Target: the bacterial ribosomal silencing factor RsfS.

Target sequence: MTIEPEAVAEALAAAALSLNATDVVILDMRELVDYTDLFVLCTARNRRHVQAMADEIRQIGKRELDLPCAGIEGLPAARWVLVDFESVVVHIFDAPLRAFYNLDGLWADAPRLEIPQVEGSAEDKDERFPEPFGA

Starting binder sequence: SAEEKKEYFSDFLDYAYAILRRQLDFIIKSAKNGDSEEYIEKLLRQLRGTAERFAKQADIDIEIIEEAEEEEEEEEEN

This is the structural model for those sequences.
């Protein structure tokens, strides 16, 4: 059984959320381009957070999805980073870059996919992921 | 500051180039695979669309930078 691009993007978006990313969205790029299926956009607070997210997302793709990263672009500057899994490309932006460039407007005509939210089915105590990188 | 916004504009240009390069590499691969002329034309239209997106965004970014420079000049005069 092959994993669907939507399932890959959802898992990577969830990973970004667990790492305290903000503005996490999944974009359906299939009507706009042919070289990938979906984009995952997310925002990190600063450059160190971008770098940490890029590294952890790469490891999660390999470890949990059995999807080795095809490439990472944007290191070491880490103002933006692309983590390329072929069917899904993850875009990690430094917060000022995301806000300044109206990047949501740049890709506005791509349909957005809903990120599934699991509410009311917690197995653990009411613990959030308290991370030093964010709220 | 206007100077910080200019630095981010440079970062935006690098990002745009990275996206366009990936899209172009895909078209080159498609041509090497012998895909139809009609399909290659579709891919080229997509590439042009992506380039036009980045050009439109660049105009917006330049305007924002110019506005920040004007505000800084007005504050110095007052």
């Amino acid at each position: 059984m092959t994993i669907e691009p939507e399932a890959v993007a959802e898992a990577l978006a969830a990973a970004a959320l667990s790492l305290n990313a903000t503005d996490v969205v999944i974009l359906d790029m299939r009507e706009l381009v042919d070289y990938t299926d979906l984009f995952v956009l997310c925002t990190a607070r600063n450059r160190r957070h971008v770098q940490a997210m890029a590294d952890e997302i790469r490891q999660i793709g390999k470890r949990e999805l059995d999807l080795p990263c095809a490439g990472i672009e944007g290191l070491p500057a880490a103002r933006w980073v692309l983590v390329d899994f072929e069917s899904v490309v993850v875009h990690i932006f430094d917060a000022p870059l995301r806000a300044f460039y109206n990047l949501d407007g740049l890709w506005a005509d791509a349909p957005r996919l809903e990120i599934p939210q699991v509410e009311g089915s917690a197995e653990d105590k009411d613990e959030r992921f308290p991370e030093p990188f964010g709220a | 500051s206007a100077e910080e916004k200019k630095e981010y504009f440079s970062d935006f240009l690098d990002y745009a180039y990275a996206i366009l390069r990936r899209q172009l590499d895909f078209i080159i691969k498609s041509a090497k695979n012998g895909d139809s002329e009609e399909y290659i034309e579709k891919l080229l239209r997509q590439l042009r669309g992506t380039a036009e997106r980045f050009a439109k965004q660049a105009d917006i970014d330049i305007e924002i930078i110019e506005e920040a420079e004007e505000e800084e000049e007005e504050e110095e005069e007052n």

All structures and changes in binding reported here were computed, and none was measured.

## Variant 1

Introducing E7→Q, F26→K and F54→Y into the binder was predicted to lower binding sharply, so the starting design remained the incumbent. Q7, in helix 1, only grazed target R79, and K26 still lay against target D34 and Y35. In helix 2, Y54 kept target L106 but lost target W107, as did the hydrogen bond from binder Y15. Poorer coverage of this tryptophan may have contributed.

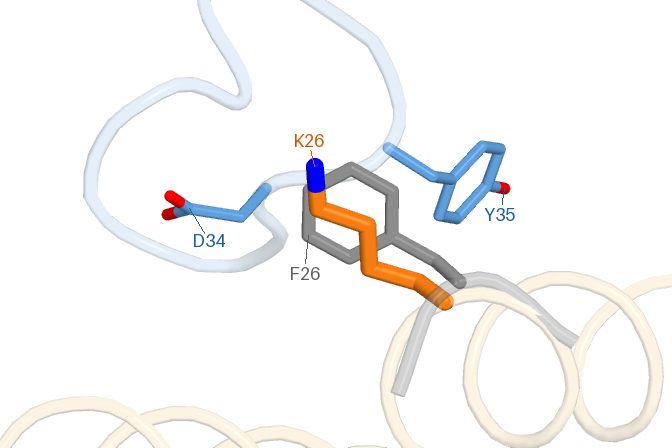
Binder F26→K beside target D34 and Y35, with the old side chain gray, the new one orange and target residues blue. The close-ups each come from a single predicted structure, whose polar contacts are dashed; a bond that most other predictions lack is treated as absent in the text.

## Variant 2

For the Q23→E, D61→L variant, predicted affinity improved, making it the incumbent. E23 rested against target Y35 as glutamine had. In helix 2, L61 contacted target Y101, where aspartate had touched both F100 and Y101, and binder F12 gained target L103. Removing a charge from an aromatic patch plausibly helped, although neither mutation was tested alone.

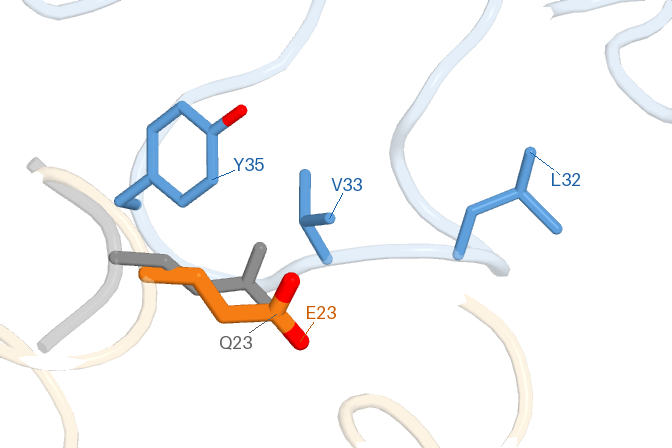
Binder Q23→E with target L32, V33 and Y35.

## Variant 3

Against the incumbent, R21→K, Y39→R and I64→A gave weaker predicted binding and were discarded. The shorter K21 lost the salt bridge to target E73, and A64 no longer reached target Y101. R39 replaced tyrosine's hydrogen bond and packing against target D34 with a salt bridge, which apparently did not make up for the losses.

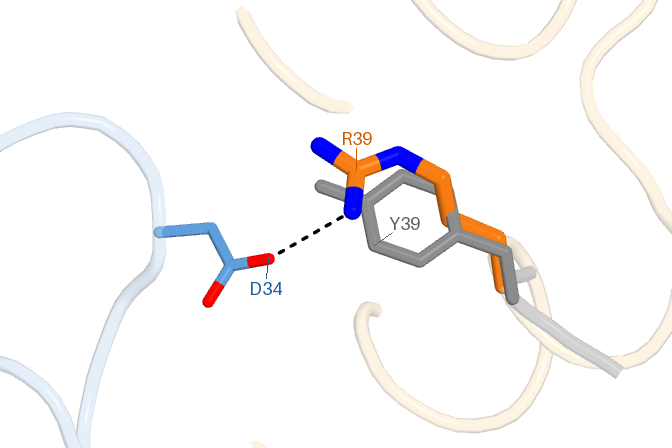
Binder Y39→R beside target D34.

## Variant 4

Introducing E23→Q, R53→A and I60→K was predicted to reduce binding, and the incumbent stood. R53, in helix 2, had covered target L32, L106 and W107 and paired with D109, whereas alanine merely brushed L106. Q23 retained target Y35, and position 60 was peripheral before and after. The truncation at 53 was the most visible loss, but was not isolated.

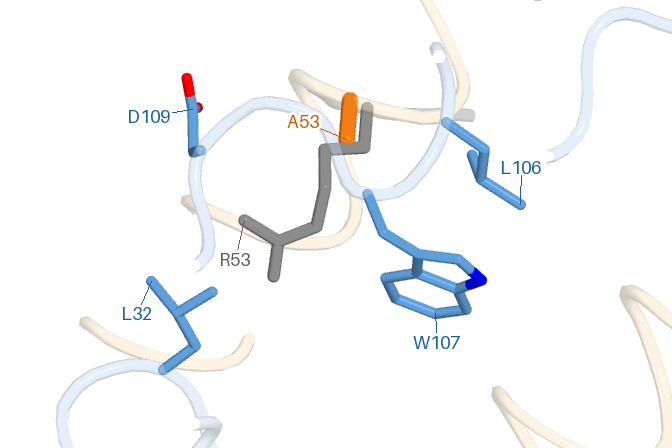
Binder R53→A with target L32, L106, W107 and D109.

## Variant 5

For the D14→F, E63→A variant, computed affinity held steady, and neither mutation was kept. F14 lay against target W80, as aspartate had, so an aromatic partner there brought no evident advantage. Position 63 made no lasting target contact in either form.

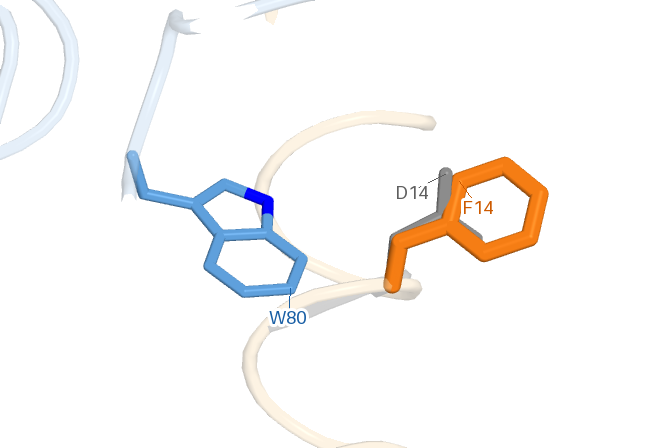
Binder D14→F beside target W80.

## Variant 6

Relative to the incumbent, K5→L, D11→F and R48→E improved predicted binding, and all were carried forward. In helix 1, F11 gave up aspartate's salt bridge to target R79 but still lay along that residue, added target A77 and kept the backbone hydrogen bond to target W80. L5 stayed on target F100 while losing a backbone hydrogen bond to Y101. Position 48 remained outside the interface. Added nonpolar surface on helix 1 may explain the gain.

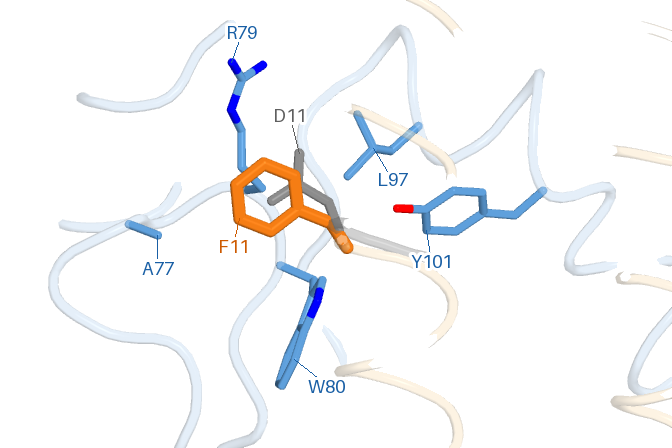
Binder D11→F with target A77, R79, W80, L97 and Y101.

## Variant 7

Introducing E23→K, Y39→S and R53→K was predicted to weaken binding greatly, and the variant was dropped. S39 lost hold of target D34, and the salt bridge from binder K42 to that aspartate also disappeared. K23 still touched target Y35. K53 kept target W107 and D109 but not L32 or L106. Loosening around the target's D34 loop was one plausible cause.

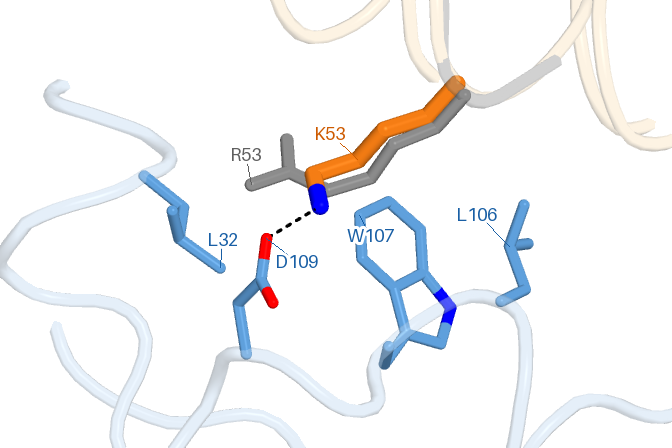
Binder R53→K with target L32, L106, W107 and D109.

## Variant 8

For the E23→Q, Q57→E variant, modelled affinity was essentially unchanged, and the incumbent stayed. Q23 kept target Y35, while residue 57, in helix 2, moved its hydrogen bond from the backbone of target Y101 to target N102. Both sites seemed to tolerate exchange between amide and acid, at least together.

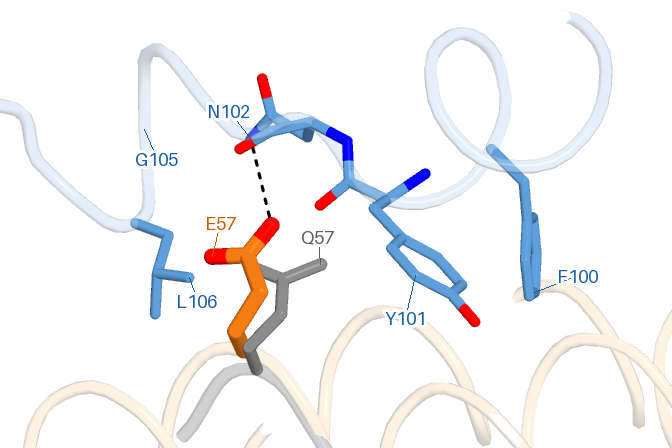
Binder Q57→E with target F100, Y101, N102, G105 and L106.

## Variant 9

Compared with the incumbent, E23→I, Q57→F and L61→W were far worse in predicted binding and were rejected. F57 exchanged the hydrogen bond to target Y101 for contact with target G105 and L106. I23 and W61 kept their predecessors' partners, but binder Y8 lost its backbone hydrogen bond to target Y101. Large rings at 57 and 61 may have crowded this region.

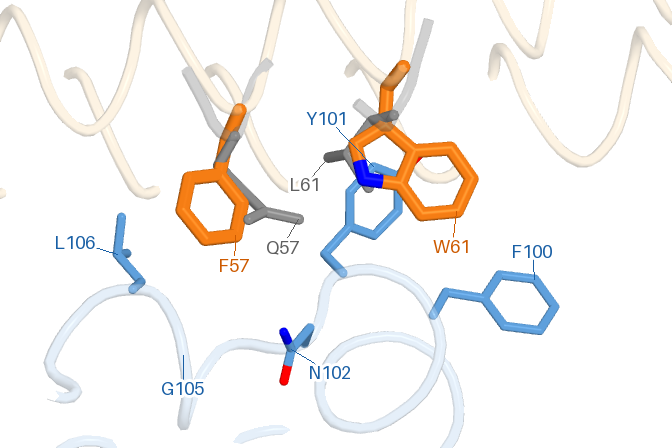
Binder Q57→F and L61→W with target F100, Y101, N102, G105 and L106.

## Variant 10

Introducing A18→E and F26→Y was predicted to leave binding intact, and neither was adopted. E18, in helix 1, kept target W80 and reached target E73, where added contact may have offset repulsion between like charges. Y26 preserved the aromatic contact with target D34 and Y35.

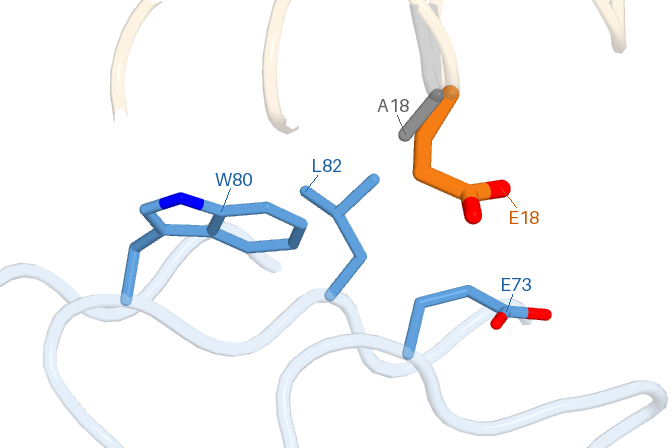
Binder A18→E with target E73, W80 and L82.

## Variant 11

For the E23→Q, L61→P variant, predicted affinity fell steeply, leaving the incumbent in place. Q23 touched target V33 as well as Y35, while P61 kept target Y101 but lost F100. Because E23→Q had been tolerated in variant 8, proline was the likelier cause: it cannot donate a backbone hydrogen bond and may have distorted helix 2.

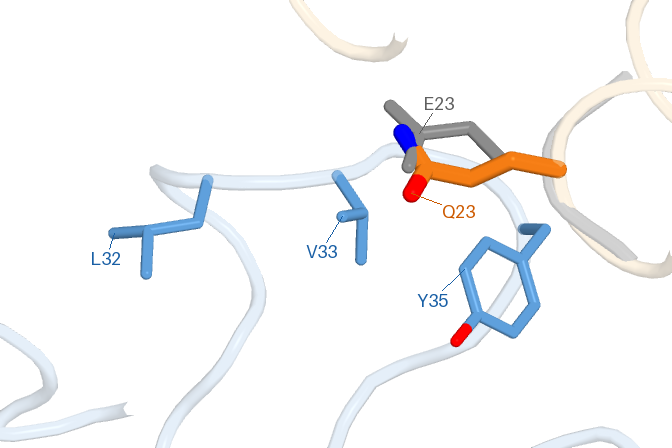
Binder E23→Q with target L32, V33 and Y35.

## Variant 12

Against the incumbent, Y15→L and L43→Y were about equivalent in predicted binding and were not retained. L15 kept target W80 and L82 and added E73, but lost target F93, L103 and the hydrogen bonds to H91 and W107. Y43 met target D34 as leucine had. New contacts from binder F12 and I19 to target W80 may have compensated for the smaller residue at 15.

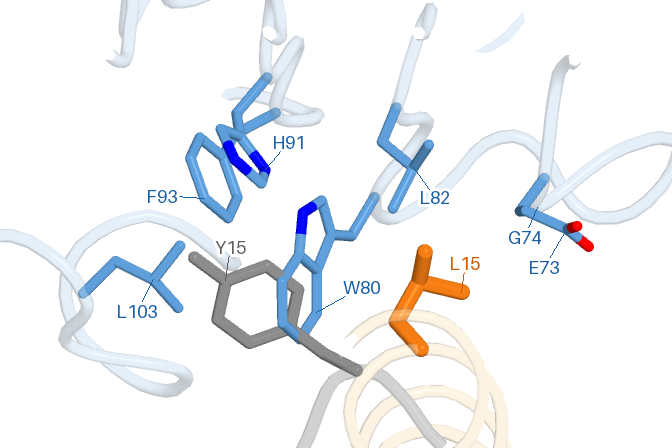
Binder Y15→L with target E73, G74, W80, L82, H91, F93 and L103.

## Variant 13

Introducing E7→Q and R53→L was predicted to make little difference to binding, and the incumbent stood. Q7 had no stable target partner. L53 only skimmed target L106 and W107 and lost the salt bridge to D109. That pairing therefore seemed dispensable, which cautioned against blaming variant 4 on its loss.

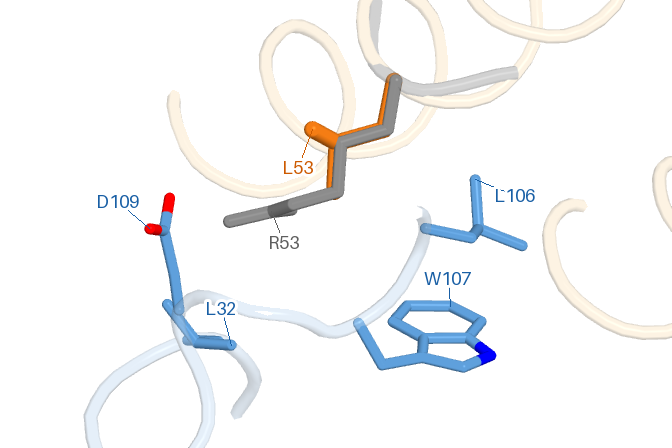
Binder R53→L with target L32, L106, W107 and D109.

## Variant 14

For the L5→F, E7→R, R22→K variant, computed affinity stayed level, and none of the mutations was kept. F5 still met target F100, and R7 made no persistent target contact. K22 lost arginine's salt bridge to target E73 but retained target Y35 and the bridge to D84, suggesting that either basic residue could serve.

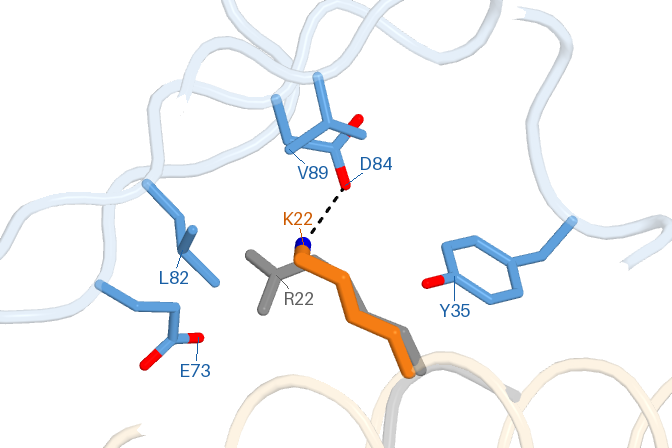
Binder R22→K with target Y35, E73, L82, D84 and V89.

## Variant 15

Relative to the incumbent, E7→G and R53→K gave equivalent predicted binding and were set aside. G7 lost only marginal contact with target R47 and R79. K53 again held target W107 and D109. Its tolerance here pointed to E23→K, Y39→S or their combination as the likelier problem in variant 7.

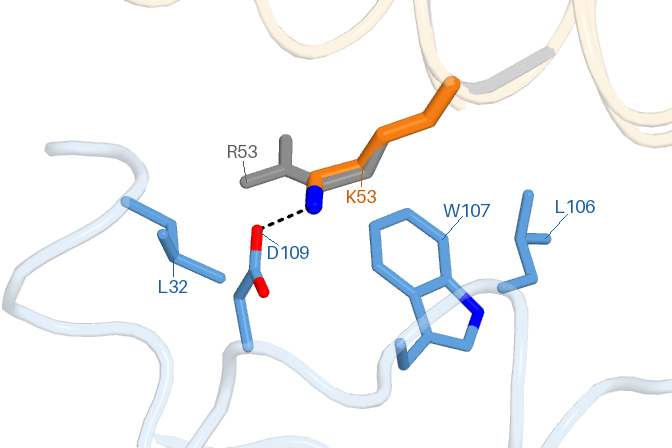
Binder R53→K with target L32, L106, W107 and D109.

## Variant 16

Introducing L5→N, F11→Q and Q46→F was predicted to lower binding, and the variant was discarded. N5 scarcely reached target F100, and Q11 lost target A77 despite an added hydrogen bond to W80. F46, in helix 2, contacted target E31, L32 and V33 but could not hydrogen-bond to D34. Lost nonpolar contact on helix 1 and the missing bond to D34 could each have mattered.

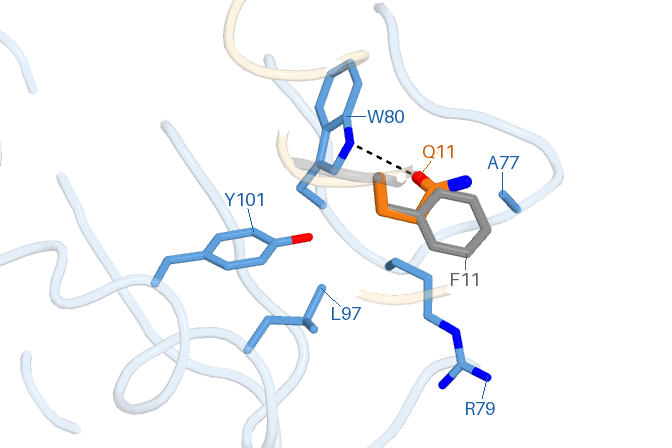
Binder F11→Q with target A77, R79, W80, L97 and Y101.

## Variant 17

For the E23→K, L61→M variant, predicted affinity declined markedly, and the incumbent stayed. K23 left target Y35 for a salt bridge with D34 and a hydrogen bond to the L32 backbone. M61 kept target F100 and Y101. Further along helix 1, binder Y8 lost target P96, and binder F11 lost target A77 and its bond to W80. The new salt bridge may have come with a less favorable placement of the helix.

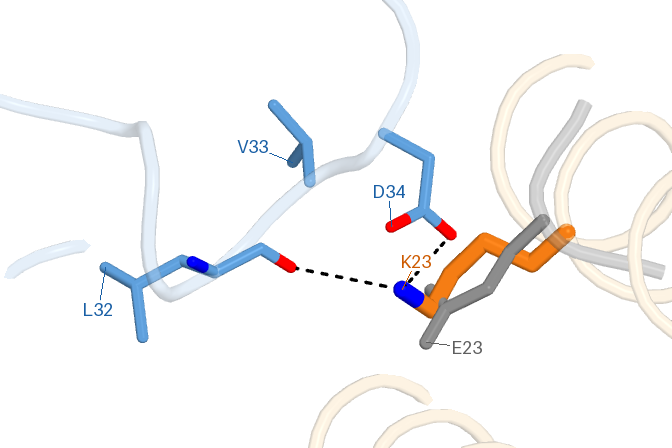
Binder E23→K with target L32, V33 and D34, the old binder laid onto the new pose.

## Final design

Variant 6 was the best overall. It carried K5→L, D11→F, Q23→E, R48→E and D61→L, had a confidently modelled interface and was predicted to bind far better than the starting design.

Final binder sequence: SAEELKEYFSFFLDYAYAILRRELDFIIKSAKNGDSEEYIEKLLRQLEGTAERFAKQADILIEIIEEAEEEEEEEEEN

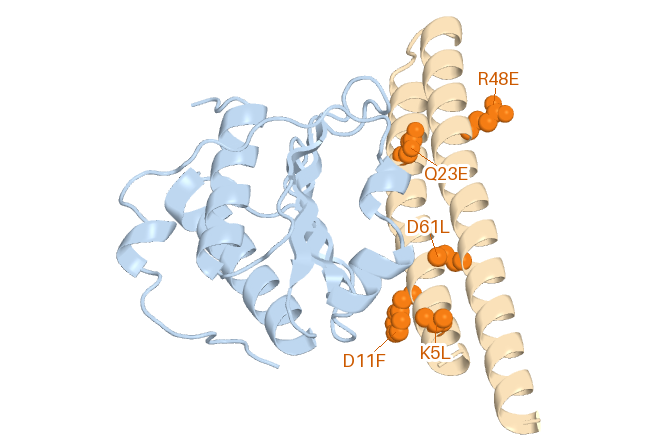
The final complex, with the target pale blue, the binder pale orange and side chains that differ from the start as orange spheres.

The predictions favored nonpolar coverage of the target's P96–Y101 patch by binder L5, Y8, F12, L61 and I64, together with phenylalanine at binder position 11 against target A77 and R79. Binder Y15 and F54 covered the region from target W80 and L82 to L106 and W107, although leucine was tolerated at 15. The acidic target residues were met by polar partners: a basic residue at binder position 22 for D84, and binder Y39, K42 and Q46 for D34. Binder position 23 suited glutamate or glutamine beside target Y35, and 57 suited a hydrogen-bonding side chain. Positions 7, 14 and 53 were comparatively permissive.

The predictions disfavored variants with lysine or isoleucine at 23, lysine at 26, tyrosine at 54, phenylalanine at 46 or 57, small or charged replacements for Y39, or polar amides at 5 and 11. They also disfavored every replacement tried for L61, with proline the most clearly implicated. Because all of these mutations came in combinations, their individual effects remained inferences.